Side-chain preferences of an antibody Fv against a Chloroflexota antibiotic biosynthesis monooxygenase

Target monooxygenase: MYIVVVHSHIQPEHVERFREVTVENAEASRREAGCVRFDVIQQADDPTRFTFIEMFKSKEDGARHLETSHFTKWLEEAVPLMTEPRTRVIYQDVSLT

Starting Fv: VH: EVQLVQSGAEVKKPGSSVKVSCKASGGVPPNLQVSWVRQAPGQGLEWMGVIRLSTGKTNYAQKFQGRVTITADESTSTAYMELSSLRSEDTAVYYCARFILHTYALDSWGQGTLVTVSS VL: NFMLTQPHSVSESPGKTVTISCTRSSGSIRRSWVQWYQQRPGSAPTTVIYENSERPSGVPDRFSGSIDSSSNSASLTISGLKTEDEADYYCQSYDFNKFVNVFGGGTKLTVL

Folding the sequences together gives this model.
């Protein structure tokens, strides 16, 4: 299991647009054969902060995700809405039942 | 792994145009983007523009807007850079490189193409 | 758009440590990642740092990258300097407003 946790900080005036483009990418990402989970959550007390919980069957599946047209579109549309580049941290599962 | 191979050196007269090719082979990614970067003798790297091969969509550096045309043939995995109205200061090595959108890095640089503009 | 300014040249002895700066003229250095390229004479550039501090496979860990918000700059640090490190080094960052790449002017590293 290849787990990626992504954090994004969004310019306040662009939060709604970011939600829209990110939901579109998440839905398309869940249709990838190698994608196990693609969750998008927003910080409850700071609406400018989003976390993605991405799970792929393998590291190679994670790499294929980065080459998809829906991810490329997300990069072009979402990244200009951020205050700084997103962070990505790789995790290992400890308990996922 | 993608490999970029460029066309050979060119000698041109002022006022003419040059078109340099950049052919991708090996592990060509589906959304390949190719940037063009030039380097005059003894000078630094100068970004010229980028193309996404699958759509033909381009962005150009303001300095080259109106003089540079970047095109692609997706069926041959080849990008082209054409620079018009050549001047002696356009003498440079012209590189192509893969632009990786998710890191914003350039990699897999071509070998470079020397373009000499002289009378 | 912004400019990236590097020192023209730096020099240091083998085995020592050198730091090459890259200062952003407008907007925060934190706004976009900084990449670093090494170019040996007669060769195409190669990436030594991307995403501020990450090393591509095959780049030795004596190469490191960092950013500093207070000086609005990035730094490439090379420890254990070797004669083969003698090269030109370029920083680069992406302008998300103009969708263009911006290179620094380059720094010639001499290993004496």
């Amino acid at each position: 299991m290849y787990i990626v946790v992504v954090h994004s900080h969004i310019q306040p005036e662009h939060v709604e647009r970011f939600r829209e483009v990110t939901v579109e990418n998440a839905e398309a990402s869940r249709r990838e054969a190698g994608c196990v989970r693609f969750d998008v959550i927003q910080q409850a007390d700071d609406p400018t902060r989003f976390t993605f919980i991405e799970m792929f069957k393998s590291k190679e599946d994670g790499a294929r995700h980065l080459e998809t047209s829906h991810f490329t579109k997300w990069l072009e549309e979402a990244v200009p809405l951020m205050t700084e580049p997103r962070t990505r941290v790789i995790y290992q599962d400890v308990s996922l039942t | 792994e993608v490999q970029l191979v460029q066309s050979g050196a060119e000698v041109k007269k002022p006022g003419s145009s040059v078109k340099v090719s950049c052919k991708a082979s090996g592990g060509v990614p589906p959304n390949l983007q190719v940037s063009w970067v030039r380097q005059a003798p003894g000078q630094g790297l100068e970004w010229m523009g980028v193309i996404r091969l699958s759509t033909g969509k381009t962005n150009y550096a303001q300095k080259f807007q109106g003089r540079v045309t970047i095109t692609a043939d997706e069926s041959t995995s080849t990008a082209y850079m054409e620079l018009s109205s050549l001047r002696s200061e356009d003498t440079a090595v012209y590189y192509c490189a893969r632009f990786i959108l998710h890191t914003y890095a350039l990699d897999s640089w071509g070998q470079g193409t020397l373009v000499t503009v002289s009378s | 758009n912004f400019m990236l300014t590097q020192p023209h040249s730096v020099s240091e002895s083998p085995g020592k440590t050198v730091t090459i700066s890259c200062t952003r003229s407008s907007g925060s250095i934190r706004r976009s990642w900084v990449q670093w390229y090494q170019q040996r004479p007669g060769s195409a550039p190669t990436t030594v740092i991307y995403e501020n501090s990450e090393r591509p496979s095959g780049v030795p860990d004596r190469f490191s990258g960092s950013i500093d918000s207070s000086s609005n700059s990035a730094s490439l640090t090379i420890s254990g300097l070797k004669t083969e490190d003698e090269a030109d080094y370029y920083c680069q960052s992406y302008d998300f407003n103009k969708f263009v790449n911006v290179f620094g002017g380059g720094t010639k590293l001499t290993v004496l």

The site combined a helical stretch of the target, from L66 to P80, with loop residues Q11 and M82 to R86. It offered hydrophobic surface at F71, L75, V79 and P80, along with the acidic E67, E76 and E84. The antibody's heavy chain (HC) met the helical part, while its light chain (LC) reached from target V79 to P85. Numbering is sequential along each chain. All structures were modelled, so every effect on binding is a prediction rather than a measurement. Each round applied its swaps to the baseline, the best design up to that point.

1. LC R30K replaced an arginine that formed a salt bridge with target E84. Predicted binding was about the same, and the starting design remained the baseline. The lysine only grazed target T83, E84 and P85, suggesting that the bridge mattered little here.

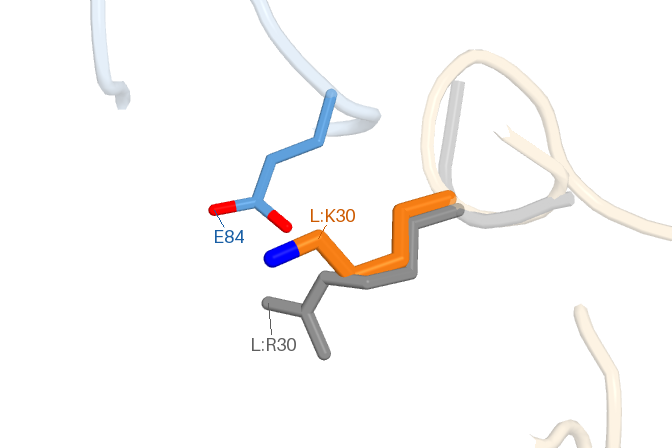
LC R30K beside target E84, with the old side chain in gray, the new one in orange and the target in blue. In every panel, a dashed line is a polar contact in that particular model; a bond that most other predictions lack is treated as absent in the text.

2. HC Y104E put a carboxylate in place of a CDR-H3 ring that rested on target V79. The variant was a better predicted binder and became the baseline. The glutamate had no steady target contact, while LC F99 gained one with target E76. Removing the bulky ring may have let neighbouring loops settle differently.

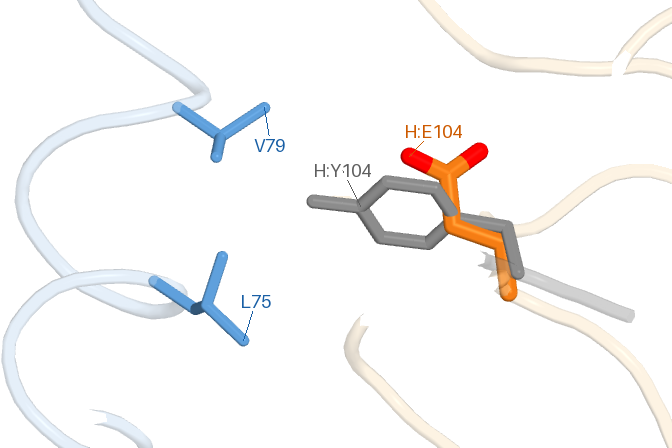
HC Y104E with target L75 and V79.

3. HC L101V shortened a CDR-H3 leucine that lay against target L75 and E76. It was inferior by the score and was set aside. Valine touched target T72 and L75 but not E76, so its shorter, branched shape probably fitted the helix less well.

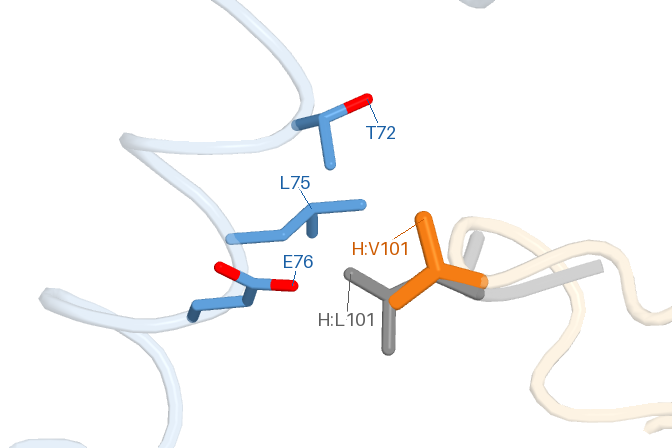
HC L101V with target T72, L75 and E76.

4. HC T55D changed a CDR-H2 threonine that had no lasting contact with the target. The result was superior by the score, and the swap was carried forward. Aspartate made no steady contact either. HC N31 gained packing against target E67, while HC R98 lost its salt bridge to that residue and HC L101 lost touch with target E76. These shifts did not explain the gain.

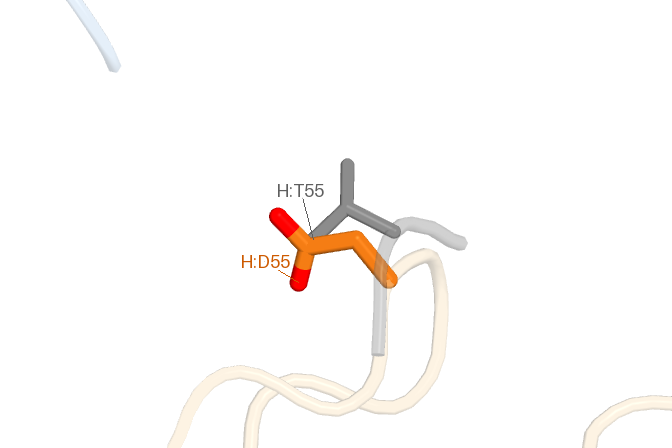
HC T55D, with no target residue near enough to be drawn.

5. HC H102I + LC W33P replaced a histidine lying on target L66 and F71 and a framework tryptophan lying on target P85. The pair gave a poorer predicted binder and was dropped. Both new residues kept the same partners. Losing aromatic surface or placing proline in a framework strand could have been costly, but the effects were not separated.

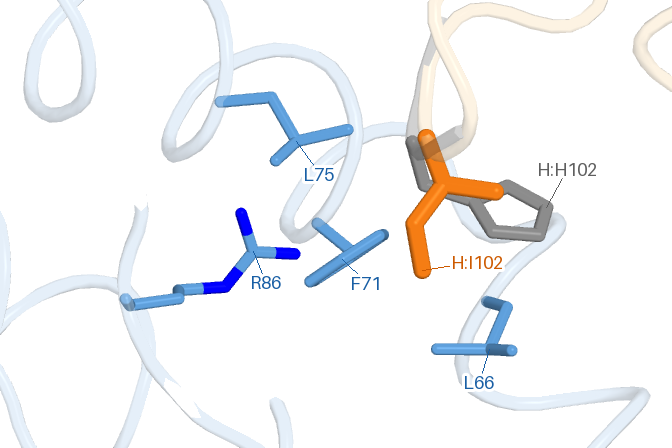
HC H102I with target L66, F71, L75 and R86.

6. HC N31Q lengthened a CDR-H1 amide that packed against target E67. The score hardly moved, and the baseline stood. Glutamine met target S69 instead, while target E67 gained packing from HC P29 and a salt bridge from HC R98, perhaps an even trade.

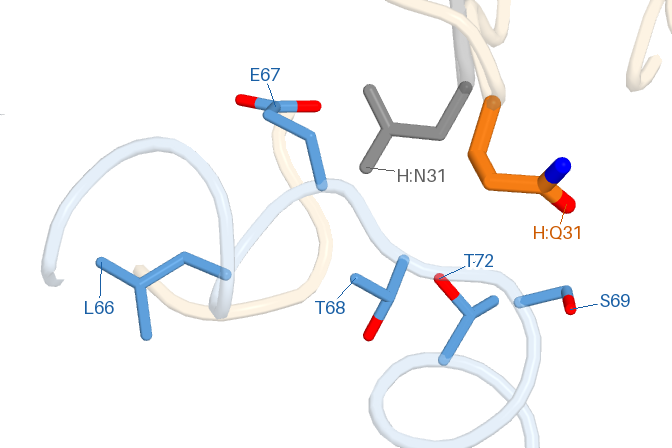
HC N31Q with target L66 to S69 and T72.

7. HC P30M exchanged a CDR-H1 proline resting on target E67 for a flexible methionine. This was neither a better nor a poorer predicted binder, and it was not kept. Methionine scarcely reached target E67, which suggested that the proline's contact contributed little.

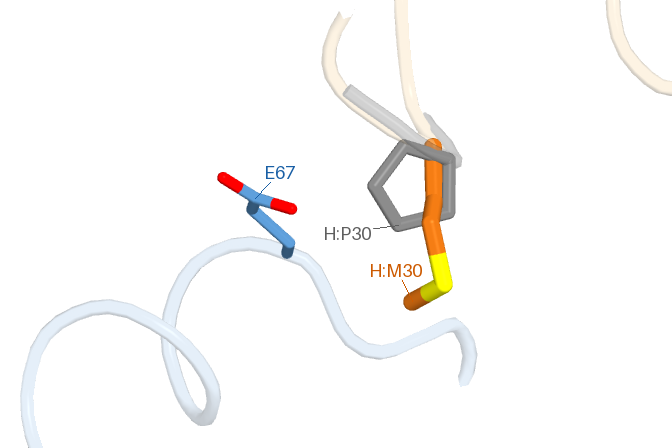
HC P30M beside target E67.

8. LC W33V + LC F96W altered the tryptophan on target P85 and a CDR-L3 phenylalanine on target V79 and P80. The variant was comparable by the score, leaving the baseline unchanged. Valine still met target P85, and the new tryptophan added target L75. HC N31 and LC R31 gained hydrogen bonds to the target backbone at E67 and P80, respectively, and HC R98 bridged to target E67. The extra contacts may have been worth little, or the swaps may have offset each other.

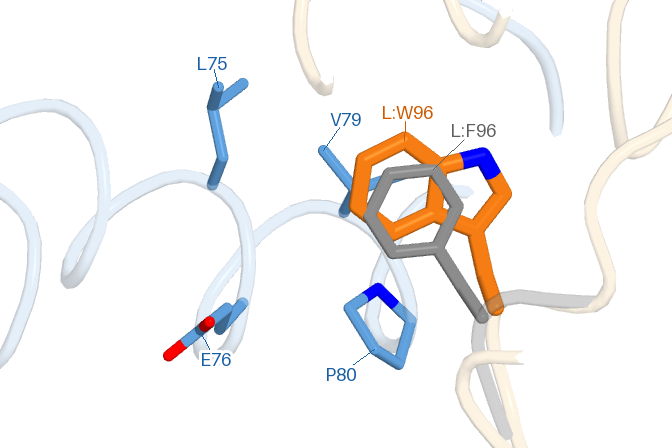
LC F96W with target L75, E76, V79 and P80.

9. HC N31Y + LC F99N replaced the asparagine against target E67 and a phenylalanine that only brushed target E76. A far poorer predicted binder resulted and was discarded. Tyrosine spread across target E67, T68 and S69, whereas LC N99 had no steady partner. The ring may have fitted badly, or CDR-L3 may have lost internal support from its phenylalanine.

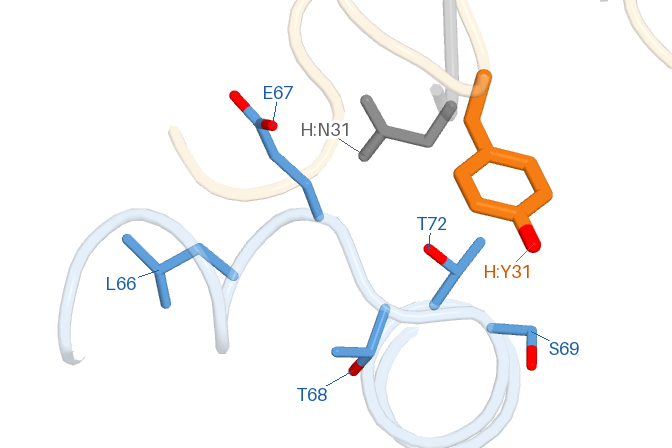
HC N31Y with target L66 to S69 and T72.

10. HC H102F made the ring lying on target L66 and F71 more hydrophobic. Predicted binding stayed level, so histidine was retained. Phenylalanine kept both partners and added target R88, while HC L101 and LC R30 gained packing with target E76 and E84, respectively. The histidine's polar nitrogens thus appeared dispensable on this patch.

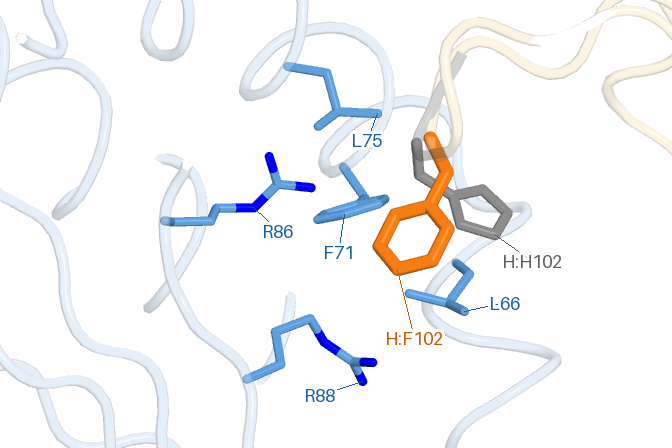
HC H102F with target L66, F71, L75, R86 and R88.

11. LC R30N removed the charge that paired with target E84. The variant roughly tied with the baseline by the score and was not adopted. Asparagine packed against target E84 without a salt bridge, while target E67 gained a backbone hydrogen bond from HC N31 and a bridge from HC R98. Again, the light-chain ion pair seemed optional.

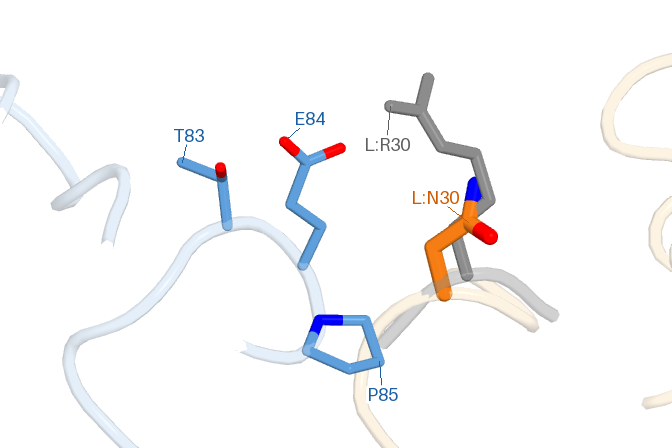
LC R30N with target T83, E84 and P85.

12. HC L101V + HC E104F changed the leucine on target L75 and the glutamate that just skimmed target V79. The combination was inferior by the score and was dropped. Valine held target L75, phenylalanine packed against target V79, and HC N31 bonded to the backbone of target E67. Valine had been unfavourable alone and could account for the loss, so the ring's share remained uncertain.

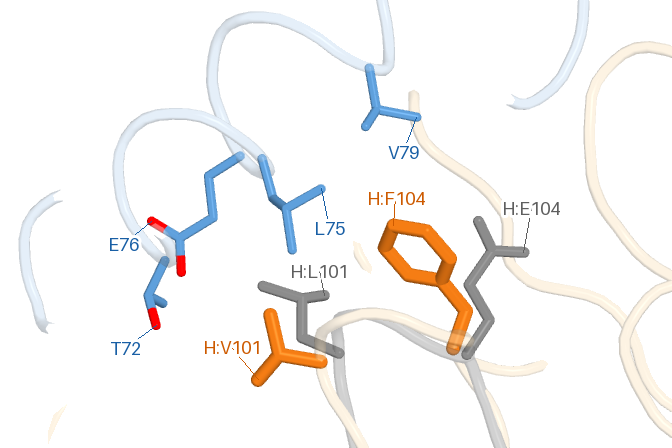
HC L101V + HC E104F with target T72, L75, E76 and V79.

13. LC R31Y + LC S32N replaced a CDR-L1 arginine against target T83 and a serine at the edge of target P85. This was a poorer predicted binder, and the baseline held. Tyrosine kept the contact with target T83, but asparagine had no steady one. HC R98 bridged to target E67, and HC L101 added target T72 and E76. Arginine's flexibility and hydrogen-bond donors may have suited the target loop better, although neither swap was tested alone.

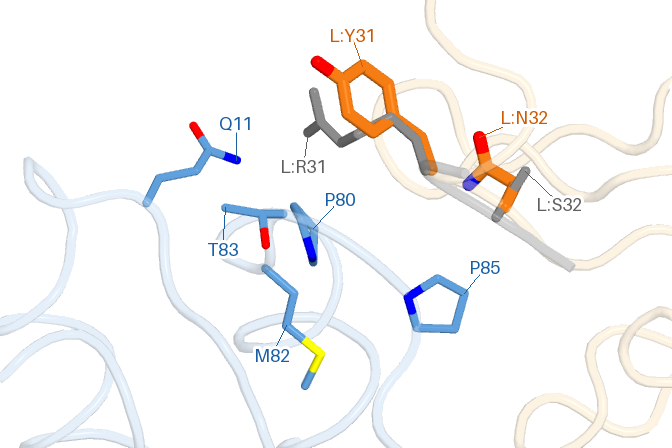
LC R31Y + LC S32N with target Q11, P80, M82, T83 and P85.

14. HC L101W + LC R31L enlarged the residue on target L75 and neutralised the one on target T83. The variant was far inferior by the score and was rejected. The Fv shifted, with tryptophan on target T72 and L75 and making a backbone hydrogen bond with E67, and the new leucine on target P85. New contacts formed elsewhere, including HC H102 with target A63, but that histidine left target F71, and HC P30 and N31 lost their packing on target E67. The indole may have been too large for the original fit, though the LC swap could also have contributed.

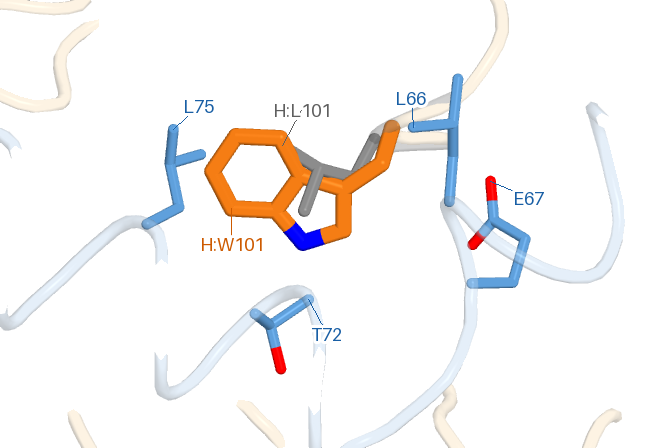
HC L101W with target L66, E67, T72 and L75, the old binder laid onto the new pose.

15. HC N31I + HC L101V put beta-branched residues at positions that touched target E67 and L75, respectively. The outcome was a far poorer predicted binder, which was not kept. Isoleucine hardly met target E67, valine stayed on target L75, and LC R31 bonded to the backbone of target P80. The loss exceeded that of valine alone on an earlier baseline, hinting that removing the small polar amide added a cost.

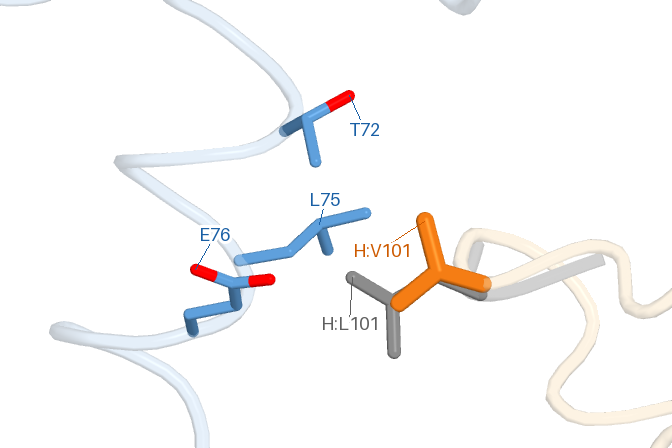
HC L101V with target T72, L75 and E76.

16. LC R30K + LC F96V changed the arginine bridging to target E84 and the phenylalanine covering target V79 and P80. This was a far better predicted binder, and both swaps entered the baseline. Lysine both bridged to and packed against target E84, valine touched only target V79, and LC R31 gained a hydrogen bond to the backbone of target P80. Since lysine alone had made little difference in round 1, the gain probably involved the valine or the pairing. A smaller side chain may have let CDR-L1 sit more snugly.

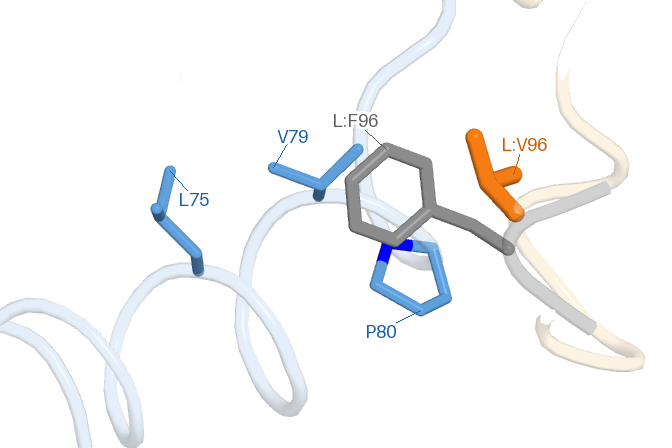
LC F96V with target L75, V79 and P80.

17. HC N31H replaced an asparagine that now hydrogen-bonded to the backbone of target L66 and packed against target E67. It proved inferior by the score, and asparagine stayed. Histidine only grazed target E67, T68 and S69, although HC R98 regained its bridge to target E67. The ring probably could not reproduce the amide's bonding geometry.

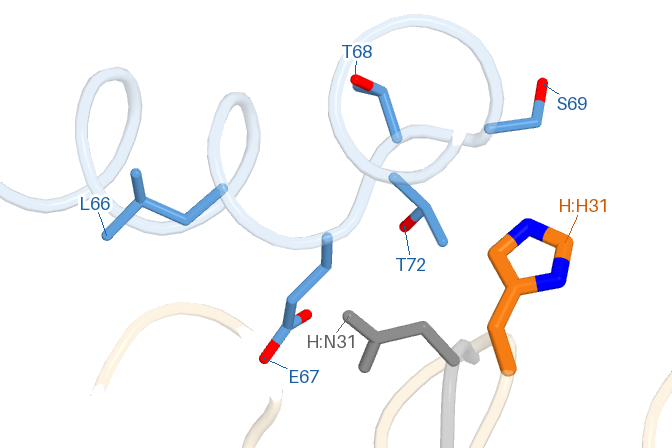
HC N31H with target L66 to S69 and T72.

18. LC W33L + LC V96W altered the residues resting on target P85 and V79, respectively. By the score the pair was far inferior, and it was discarded. Leucine kept target P85, tryptophan covered target L75, V79 and P80, and HC L101 added target E76. However, the hydrogen bonds from HC N31 and LC R31 to the target backbone at L66 and P80 were lost. Renewed bulk at LC 96 plausibly undid the snug fit, which would agree with round 8, where tryptophan merely replaced another large ring. A cost from LC W33L could not be excluded.

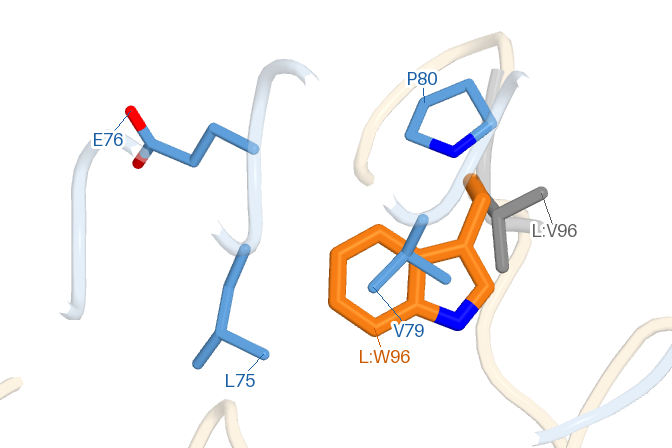
LC V96W with target L75, E76, V79 and P80.

The best design was that of round 16, carrying HC T55D + HC Y104E + LC R30K + LC F96V. It was a far better predicted binder than the start, and its interface was modelled with confidence.

Final Fv: VH: EVQLVQSGAEVKKPGSSVKVSCKASGGVPPNLQVSWVRQAPGQGLEWMGVIRLSDGKTNYAQKFQGRVTITADESTSTAYMELSSLRSEDTAVYYCARFILHTEALDSWGQGTLVTVSS VL: NFMLTQPHSVSESPGKTVTISCTRSSGSIKRSWVQWYQQRPGSAPTTVIYENSERPSGVPDRFSGSIDSSSNSASLTISGLKTEDEADYYCQSYDVNKFVNVFGGGTKLTVL

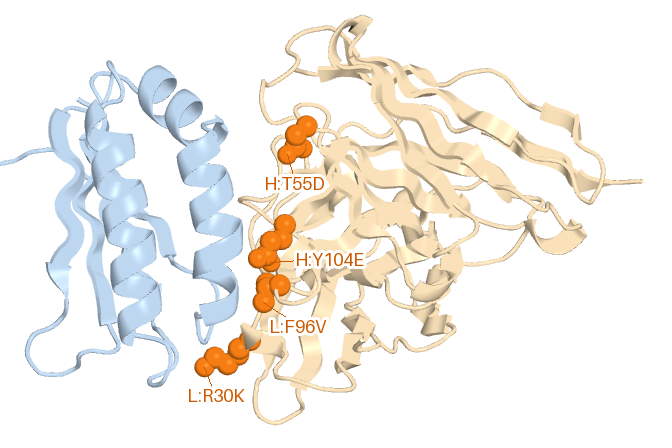
The final complex, with the target in pale blue, the Fv in pale orange and side chains that differ from the start as orange spheres.

Overall, the predictions favoured moderately sized side chains on the target's hydrophobic patch: leucine at HC 101 against target L75, histidine or phenylalanine at HC 102 against target L66 and F71, and valine at LC 96, introduced together with LC K30, against target V79. On either side they favoured donors to the target backbone, with HC N31 reaching L66 and LC R31 reaching P80 and M82. LC W33 covered target P85, and HC R52 and K57, never varied, bridged to target E76. LC K30 paired with target E84, although that charge had been dispensable earlier. Acidic residues were preferred at HC 55 and 104, despite making no firm target contact.

The predictions disfavoured valine at HC 101 and histidine at HC 31. They also went against combinations that placed tryptophan at HC 101, put tyrosine or isoleucine at HC 31, replaced LC R31, introduced proline at LC 33 or restored bulk at LC 96. Touching more of the target was not in itself rewarded, and a compact fit that preserved the backbone hydrogen bonds appeared to matter more.